The starting design is a nanobody modelled against an RNA polymerase alpha subunit C-terminal domain-containing protein from Sphingobacteriaceae. Every structure and binding effect here comes from computation, not experiment.

The target sequence is: MPYAEIILNTPITGLEFSEEFKRKAMQLGFHSLTGLLEHQPSELLKFPGFGYRMLTEYISFMEKEKLGKYIMP

The starting nanobody is: QVQLQESGGGLVQAGGSLRLSCTYSGQTFNIALLGWFRQAPGKERETVATIFISIGLKQYADAVKGRFTISRDNAKDTVYLEMNSLKPEDTAVYYCASFQRSPSGSVTENWGQGTQVTVSS

The predicted pose of the binder on its target:
């Protein structure tokens, strides 16, 4: 099974995110990275509580896992 | 810690151009995002432009799209904001900010002291 598919389908609560990120993601209904990837970063910033701290953590995680190519510009 | 210093602000006539610079120093290898933000008197601070370093993703506020350009010179540890077709409503203090991710995943931010941009009609 491809590594990317495993990480993309792992619940956010099971990934190496801060506890604050996990809590806010769940409050917004984001349970996996696939849900976040459905939005451009500029669209994510429009969700209440999804600011630059959240966006920075999300994009940095995707880059660390070599999944940055999946992020819509 | 990351230290940021803005420069290049000033007084300019409407329709004119200005280039802001922000040098960053300190523990800069952890910086994930650099950005320009602005605050006009009596208003909340707002995003102007951001750049995510690792993927080169640039984002702009709607009010500045097509007029402002963010760029980075990695050799000089400097981020720029090139502002063209300036309008009086662009008048504000412009701040440079960095957002960095710790090994634990938490994100911290640092801000410069700001540089005044005043656009006269």
């Amino acid at each position: 099974m491809p590594y990317a598919e495993i990480i993309l389908n792992t619940p956010i609560t099971g990934l190496e995110f801060s506890e604050e990120f996990k809590r806010k993601a769940m409050q917004l209904g984001f349970h996996s990275l696939t849900g976040l990837l459905e939005h451009q970063p500029s669209e994510l910033l429009k969700f209440p509580g999804f600011g630059y701290r959240m966006l920075t953590e999300y994009i940095s995680f995707m880059e660390k896992e070599k999944l940055g190519k999946y992020i819509m510009p | 810690q990351v230290q940021l210093q803005e420069s290049g602000g000033g007084l300019v006539q409407a329709g004119g151009s200005l280039r802001l610079s922000c040098t960053y120093s300190g523990q800069t290898f952890n910086i994930a995002l650099l950005g320009w933000f602005r605050q006009a008197p009596g208003k909340e601070r707002e995003t102007v432009a951001t750049i995510f370093i690792s993927i080169g993703l640039k984002q702009y506020a709607d009010a500045v799209k097509g007029r402002f350009t963010i760029s980075r010179d990695n050799a000089k540890d400097t981020v720029y904001l090139e502002m063209n077709s300036l309008k009086p409503e662009d008048t504000a203090v412009y701040y440079c900010a960095s957002f960095q991710r710790s090994p634990s995943g938490s994100v911290t931010e640092n801000w410069g002291q700001g540089t005044q941009v005043t656009v006269s009609s």

Numbering is sequential along each chain, not by an antibody scheme. The nanobody sits on a mostly helical surface, with its L33, F37, T47, T50 and F99 gathered around the target's Y52. Its CDR2 loop covers the target's L55, I59 and E63, while CDR3 runs along the target's R53, T56, E57 and S60. Each mutant is made from the working design, the best one so far.

True or false: with R101Y, the binder is no longer predicted to bind as well as the starting design. False; predicted binding is far better. In CDR3, R101 hydrogen-bonds to the backbone of the target's E16 and leans on S60 and F61, but brings its positive charge near K64. Tyrosine lies against the target's E57 and S60 and hydrogen-bonds to K64. Relief of charge repulsion probably helps, and R101Y joins the working design.

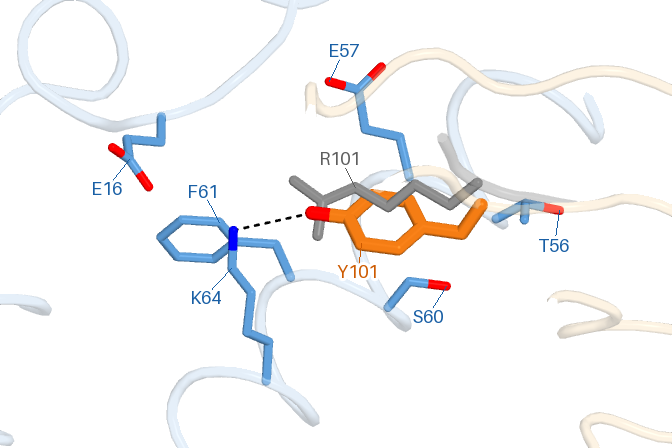
R101Y near the target's E16, E57, S60 and K64, with the old side chain gray, the new one orange and target residues blue. In every panel, a dashed line is a polar contact in that particular model; the description keeps to bonds found in a majority of the models.

Which is predicted to bind more strongly, I55T or the working design? The working design, by a wide margin. I55 in CDR2 touches the target's I59 and E63, whereas the smaller, polar threonine reaches only E63. The binder's L57 also loses the target's P41. Nonpolar cover for I59 seems important.

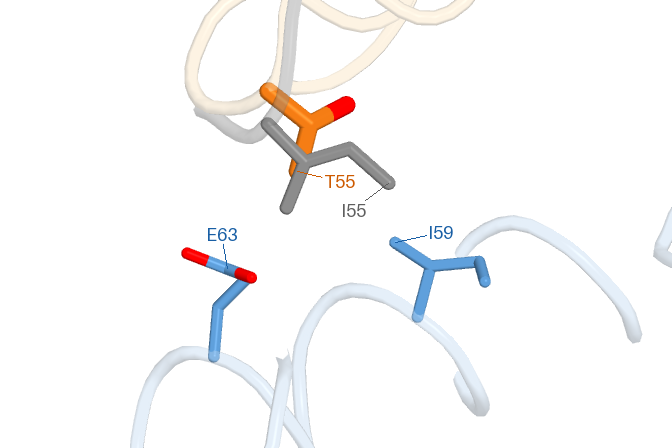
I55T beside the target's I59 and E63.

Would P103I+T108L tighten or loosen the modelled grip? Loosen it greatly. These CDR3 residues only graze the target, P103 at K64 and T108 at R53, yet the mutant cannot be placed reliably. Losing proline's rigidity might reshape the loop, but the contacts do not explain the result or single out either mutation.

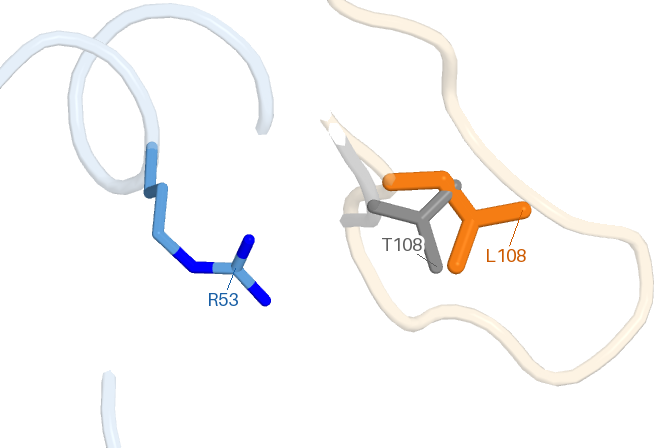
T108L beside the target's R53.

S54A+Y101R: keep or toss, on predicted binding? Toss; it worsens sharply. Alanine in CDR2 touches the target's E63 as serine does. Arginine regains the bond to the target's E16 backbone, but gives up tyrosine's contacts and again puts like charge near K64. This reverses a large gain, so it probably contributes, though the pair leaves alanine's share unknown.

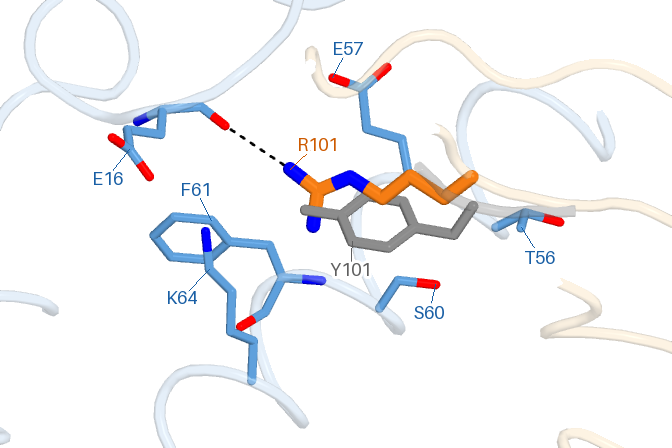
Y101R near the target's E16, E57, S60 and K64.

With N30S+F99Y, would the modelled complex be more or less stable? More stable. Position 30 in CDR1 has no lasting target contact as either residue. In CDR3, Y99 meets the target's Y52, R53 and T56 just as F99 does, adding a hydroxyl to the same ring, while the binder's Q59 slips off the target's S42. Nothing here accounts for the gain or assigns it to one mutation. Both are carried forward.

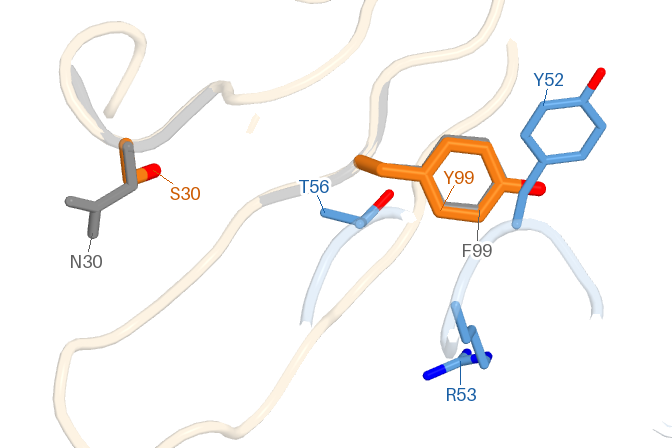
F99Y and N30S, with the target's Y52, R53 and T56.

True or false: L33F+V107K would outperform the working design in predicted binding. False; it falls far short, with no dependable binding position. L33 in CDR1 rests on the target's Y52. V107 in CDR3 lies across the target's R53, T56 and E57, its backbone hydrogen-bonded to R53. A ring could crowd the first site, and lysine could be repelled by R53 at the second.

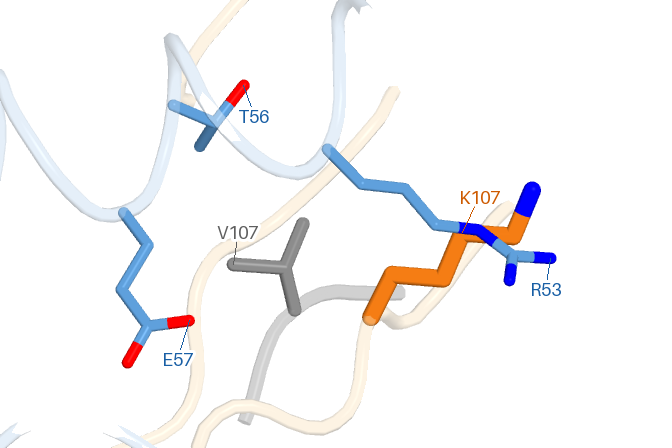
V107K beside the target's R53, T56 and E57.

True or false: with S54Y+L57F, predicted binding drops below that of the working design. True, and by a lot. Both CDR2 positions keep their target partners, E63 for 54 and P41 and P73 for 57. The rings add bulk without finding new partners, but the contacts do not reveal which one costs more, or why.

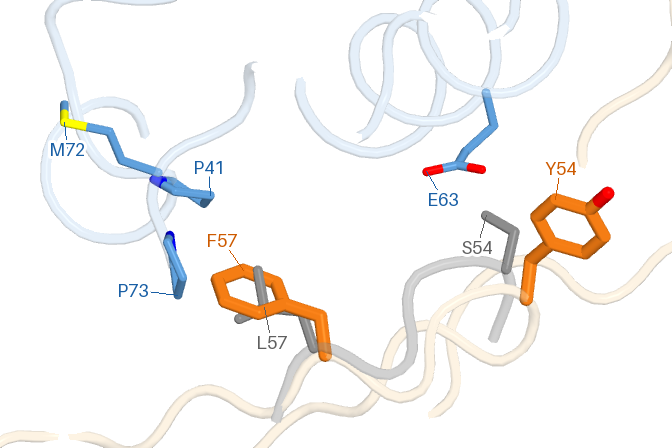
L57F and S54Y near the target's P41, E63, M72 and P73.

How does Q59Y+E109Y rank against the working design in predicted binding? Far below it; the mutant finds no convincing placement. Q59 in CDR2 only brushes the target's S42 and P73, but E109 in CDR3 lies against the target's R53 and forms a salt bridge with it. Tyrosine cannot supply that negative charge, a plausible cause, although Q59Y may contribute too.

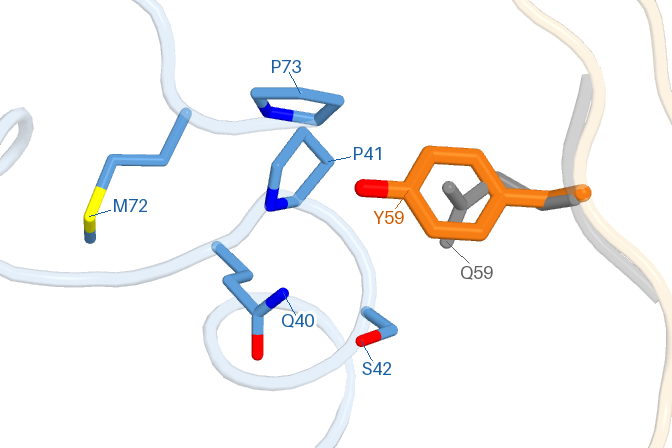
Q59Y, laid onto the earlier design's pose, near the target's P41, S42 and P73.

Is S54A alone expected to tighten or loosen the hold? Loosen it. Both side chains touch the target's E63, so the contacts show no difference. Serine does hydrogen-bond to E63 in the starting model, and although that bond is not steady now, a hydroxyl may suit the acidic neighbour better than a methyl group.

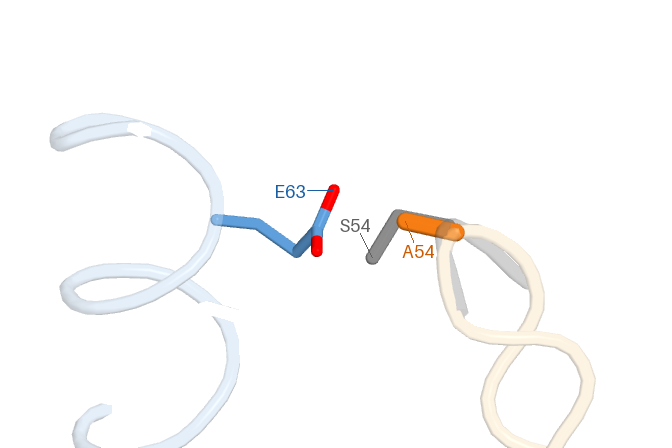
S54A beside the target's E63.

Judged by computed binding, is L33F alone one to keep or toss? Toss; the loss is large. Phenylalanine still meets the target's Y52, but the binder's Y101 loses its hydrogen bond to K64, and E109 no longer nestles against R53. The larger ring may shift how CDR3 sits on the target.

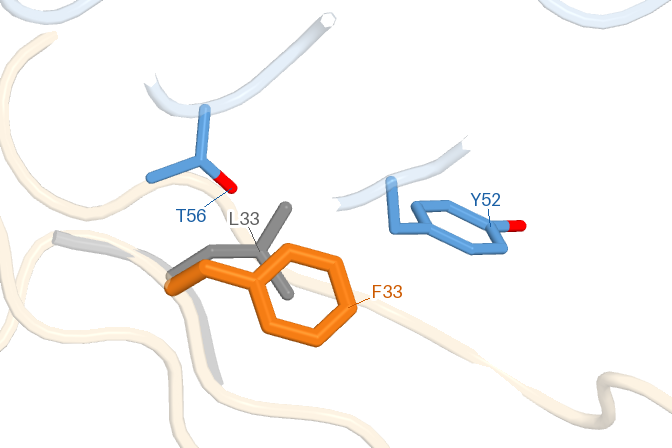
L33F beside the target's Y52 and T56.

If S104G goes in, is the predicted complex more or less stable? More stable. S104 in CDR3 has no regular target contact, while glycine lightly brushes the target's E16, F17 and S18. Its flexible backbone may let the loop settle more comfortably. The gain comes even though the binder's Y101 loses its bond to the target's K64, so that bond appears dispensable. S104G enters the working design.

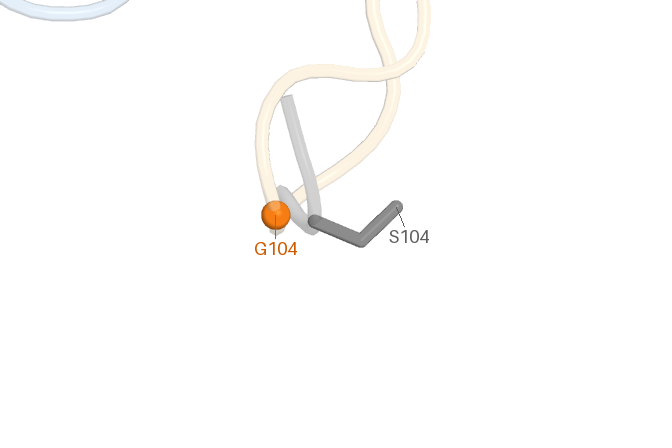
S104G, with no target residue close enough to be drawn.

True or false: A32Y+V107I is predicted to beat the working design. False; it does much worse, and its position on the target is uncertain. A32 in CDR1 just skims the target's T56 and S60, while V107 already lies against R53, T56 and E57. Both mutations add volume near T56, so crowding is plausible, though either could be responsible.

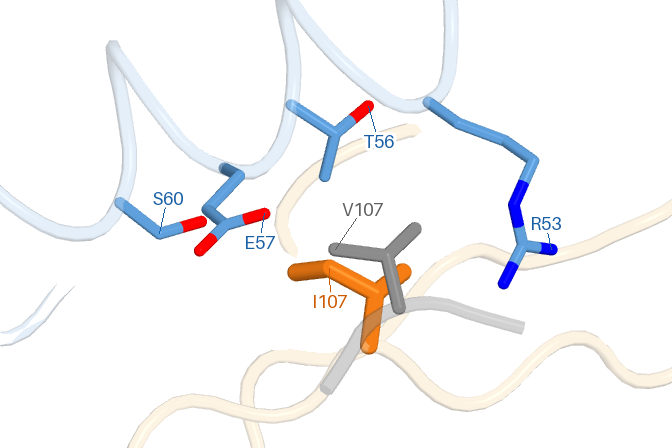
V107I near the target's R53, T56, E57 and S60.

True or false: Y99L leaves the binder with weaker predicted binding. True, much weaker. Leucine keeps the target's Y52, R53 and T56 as neighbours, and the binder's Q59 regains S42. However, framework F37 loses the target's Y52, T47 loses its hydrogen bond to it, and E109 lies less closely against R53. A flat ring at 99, phenylalanine or tyrosine, seems to support the surrounding contacts as leucine cannot.

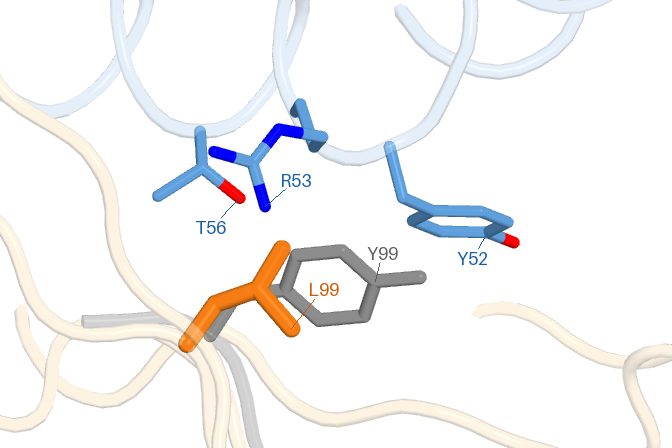
Y99L beside the target's Y52, R53 and T56.

Between F52N and the working design, which has the stronger computed binding? The working design, by far. The binder's F52 in CDR2 covers the target's hydrophobic L55 and I59. With small, polar asparagine there, no trustworthy complex emerges, probably because that patch loses its nonpolar partner.

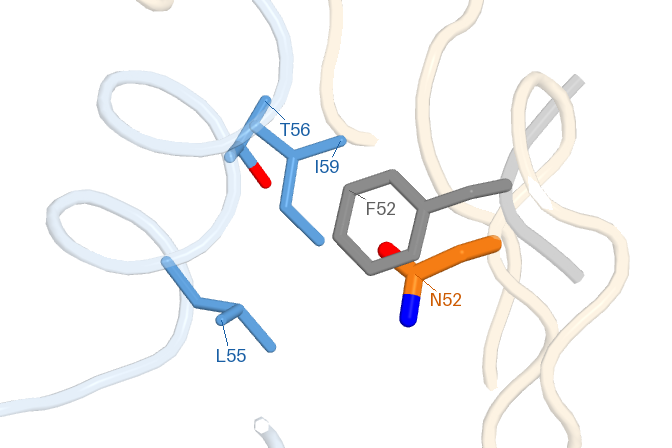
F52N near the target's L55, T56 and I59.

Would F52D+G105L make the predicted grip tighter or looser? Much looser, with no credible docking. Aspartate puts a charge where the ring meets the target's L55 and I59. Leucine adds bulk in CDR3 where G105 passes lightly by the target's E16, S18 and E57. F52N makes the aspartate a likely culprit, but the effect of G105L remains unknown.

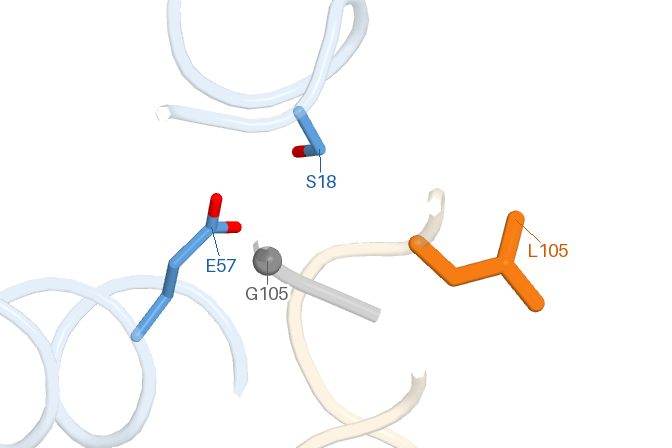
G105L, laid onto the earlier design's pose, near the target's S18 and E57.

Keep or toss S54F, going by predicted binding? Toss; it worsens. Like serine, phenylalanine touches only the target's E63, and it offers that carboxylate no hydroxyl. Taken with alanine, and less conclusively the paired tyrosine, this suggests a preference for a side chain both small and polar.

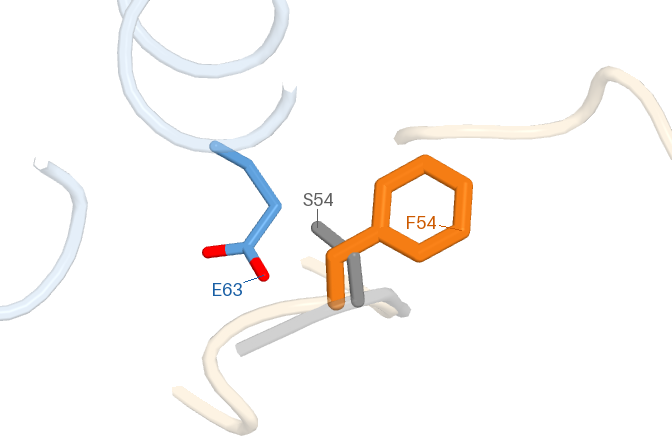
S54F beside the target's E63.

Does F52L make the modelled complex more or less stable? Far less stable. Leucine is hydrophobic and still reaches the target's L55 and I59, so the contacts alone do not explain the drop. Together with the polar replacements, it suggests that this patch needs the breadth of a ring as well as a nonpolar surface.

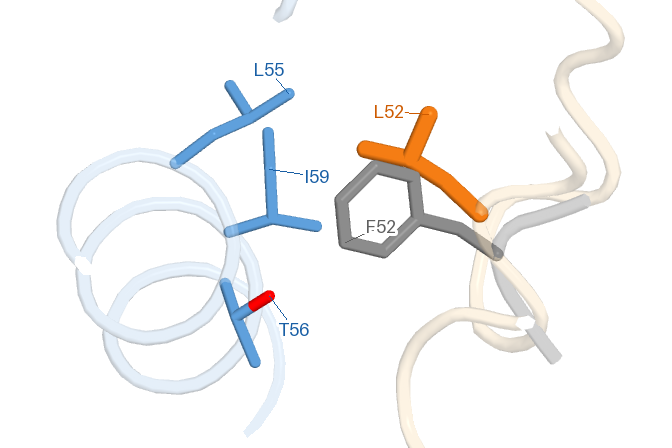
F52L near the target's L55, T56 and I59.

True or false: L33I would outdo the working design in computed binding. False; it trails badly. Isoleucine keeps the target's Y52 and adds T56, and the binder's Q59 recovers S42, but T47 loses its hydrogen bond to Y52. Since both a ring and a differently branched isomer disturb other contacts, leucine's exact shape seems to matter.

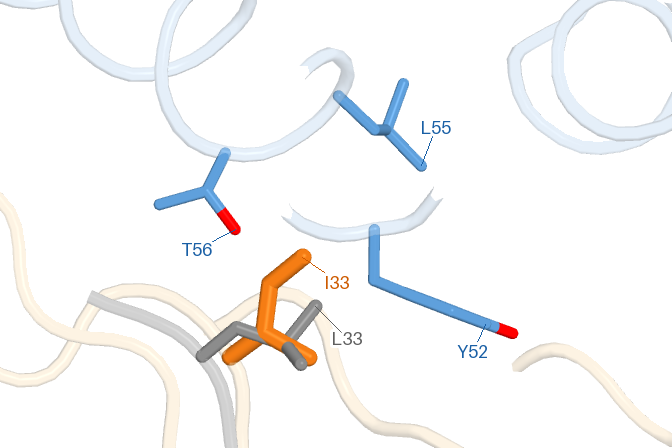
L33I near the target's Y52, L55 and T56.

True or false: with A32S+T50W, the binder is expected to bind less well. True, far less well. S32 gains a hydrogen bond to the target's S60. In CDR2, where T50 touches only the target's Y52, tryptophan hydrogen-bonds to it and also reaches P41, L45 and L55. Yet the binder's F52 trades the target's L55 for S60, and I55 loses I59. The new contacts seem to come at the expense of CDR2's hydrophobic fit, though neither mutation is tested alone.

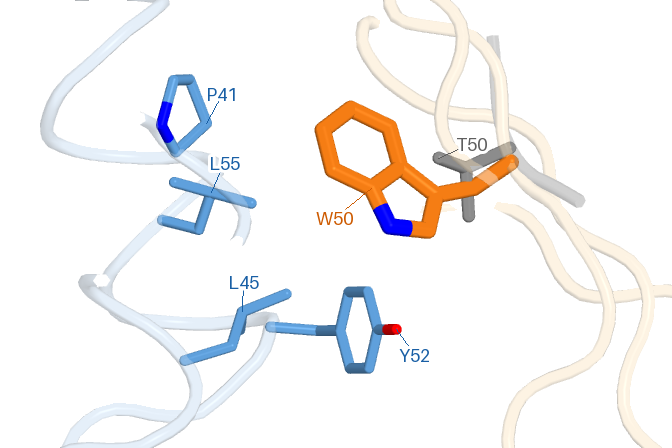
T50W among the target's P41, L45, Y52 and L55.

The best design overall carries N30S+F99Y+R101Y+S104G. It is predicted to bind far better than the start, with a confidently modelled interface.

Its sequence is: QVQLQESGGGLVQAGGSLRLSCTYSGQTFSIALLGWFRQAPGKERETVATIFISIGLKQYADAVKGRFTISRDNAKDTVYLEMNSLKPEDTAVYYCASYQYSPGGSVTENWGQGTQVTVSS

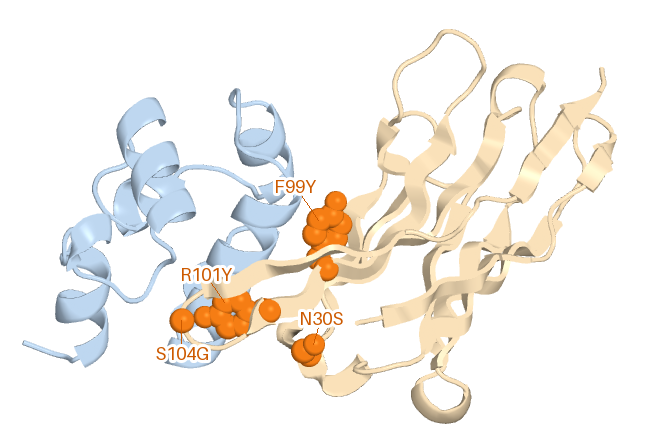
The final complex, with the target pale blue, the binder pale orange and side chains that differ from the start as orange spheres.

The predictions favor a binder that encloses the target's Y52 with L33, F37, T47, T50 and an aromatic ring at 99, preserving the hydrogen bond from T47. They favor hydrophobic F52 and I55 over the target's L55 and I59, and a small, polar serine at 54 beside E63. In CDR3 they favor tyrosine over arginine at 101, near the target's K64, and glycine at 104. The binder's L57 on the target's prolines, V107 along the helix and E109 paired with R53 also look worth retaining, though these are changed only in double mutants.

The predictions argue against reshaping L33, removing the ring at 52 or 99, making 55 smaller and polar, or putting positive charge near the target's K64. Added bulk that brings new contacts is no bargain if the existing hydrophobic fit is lost.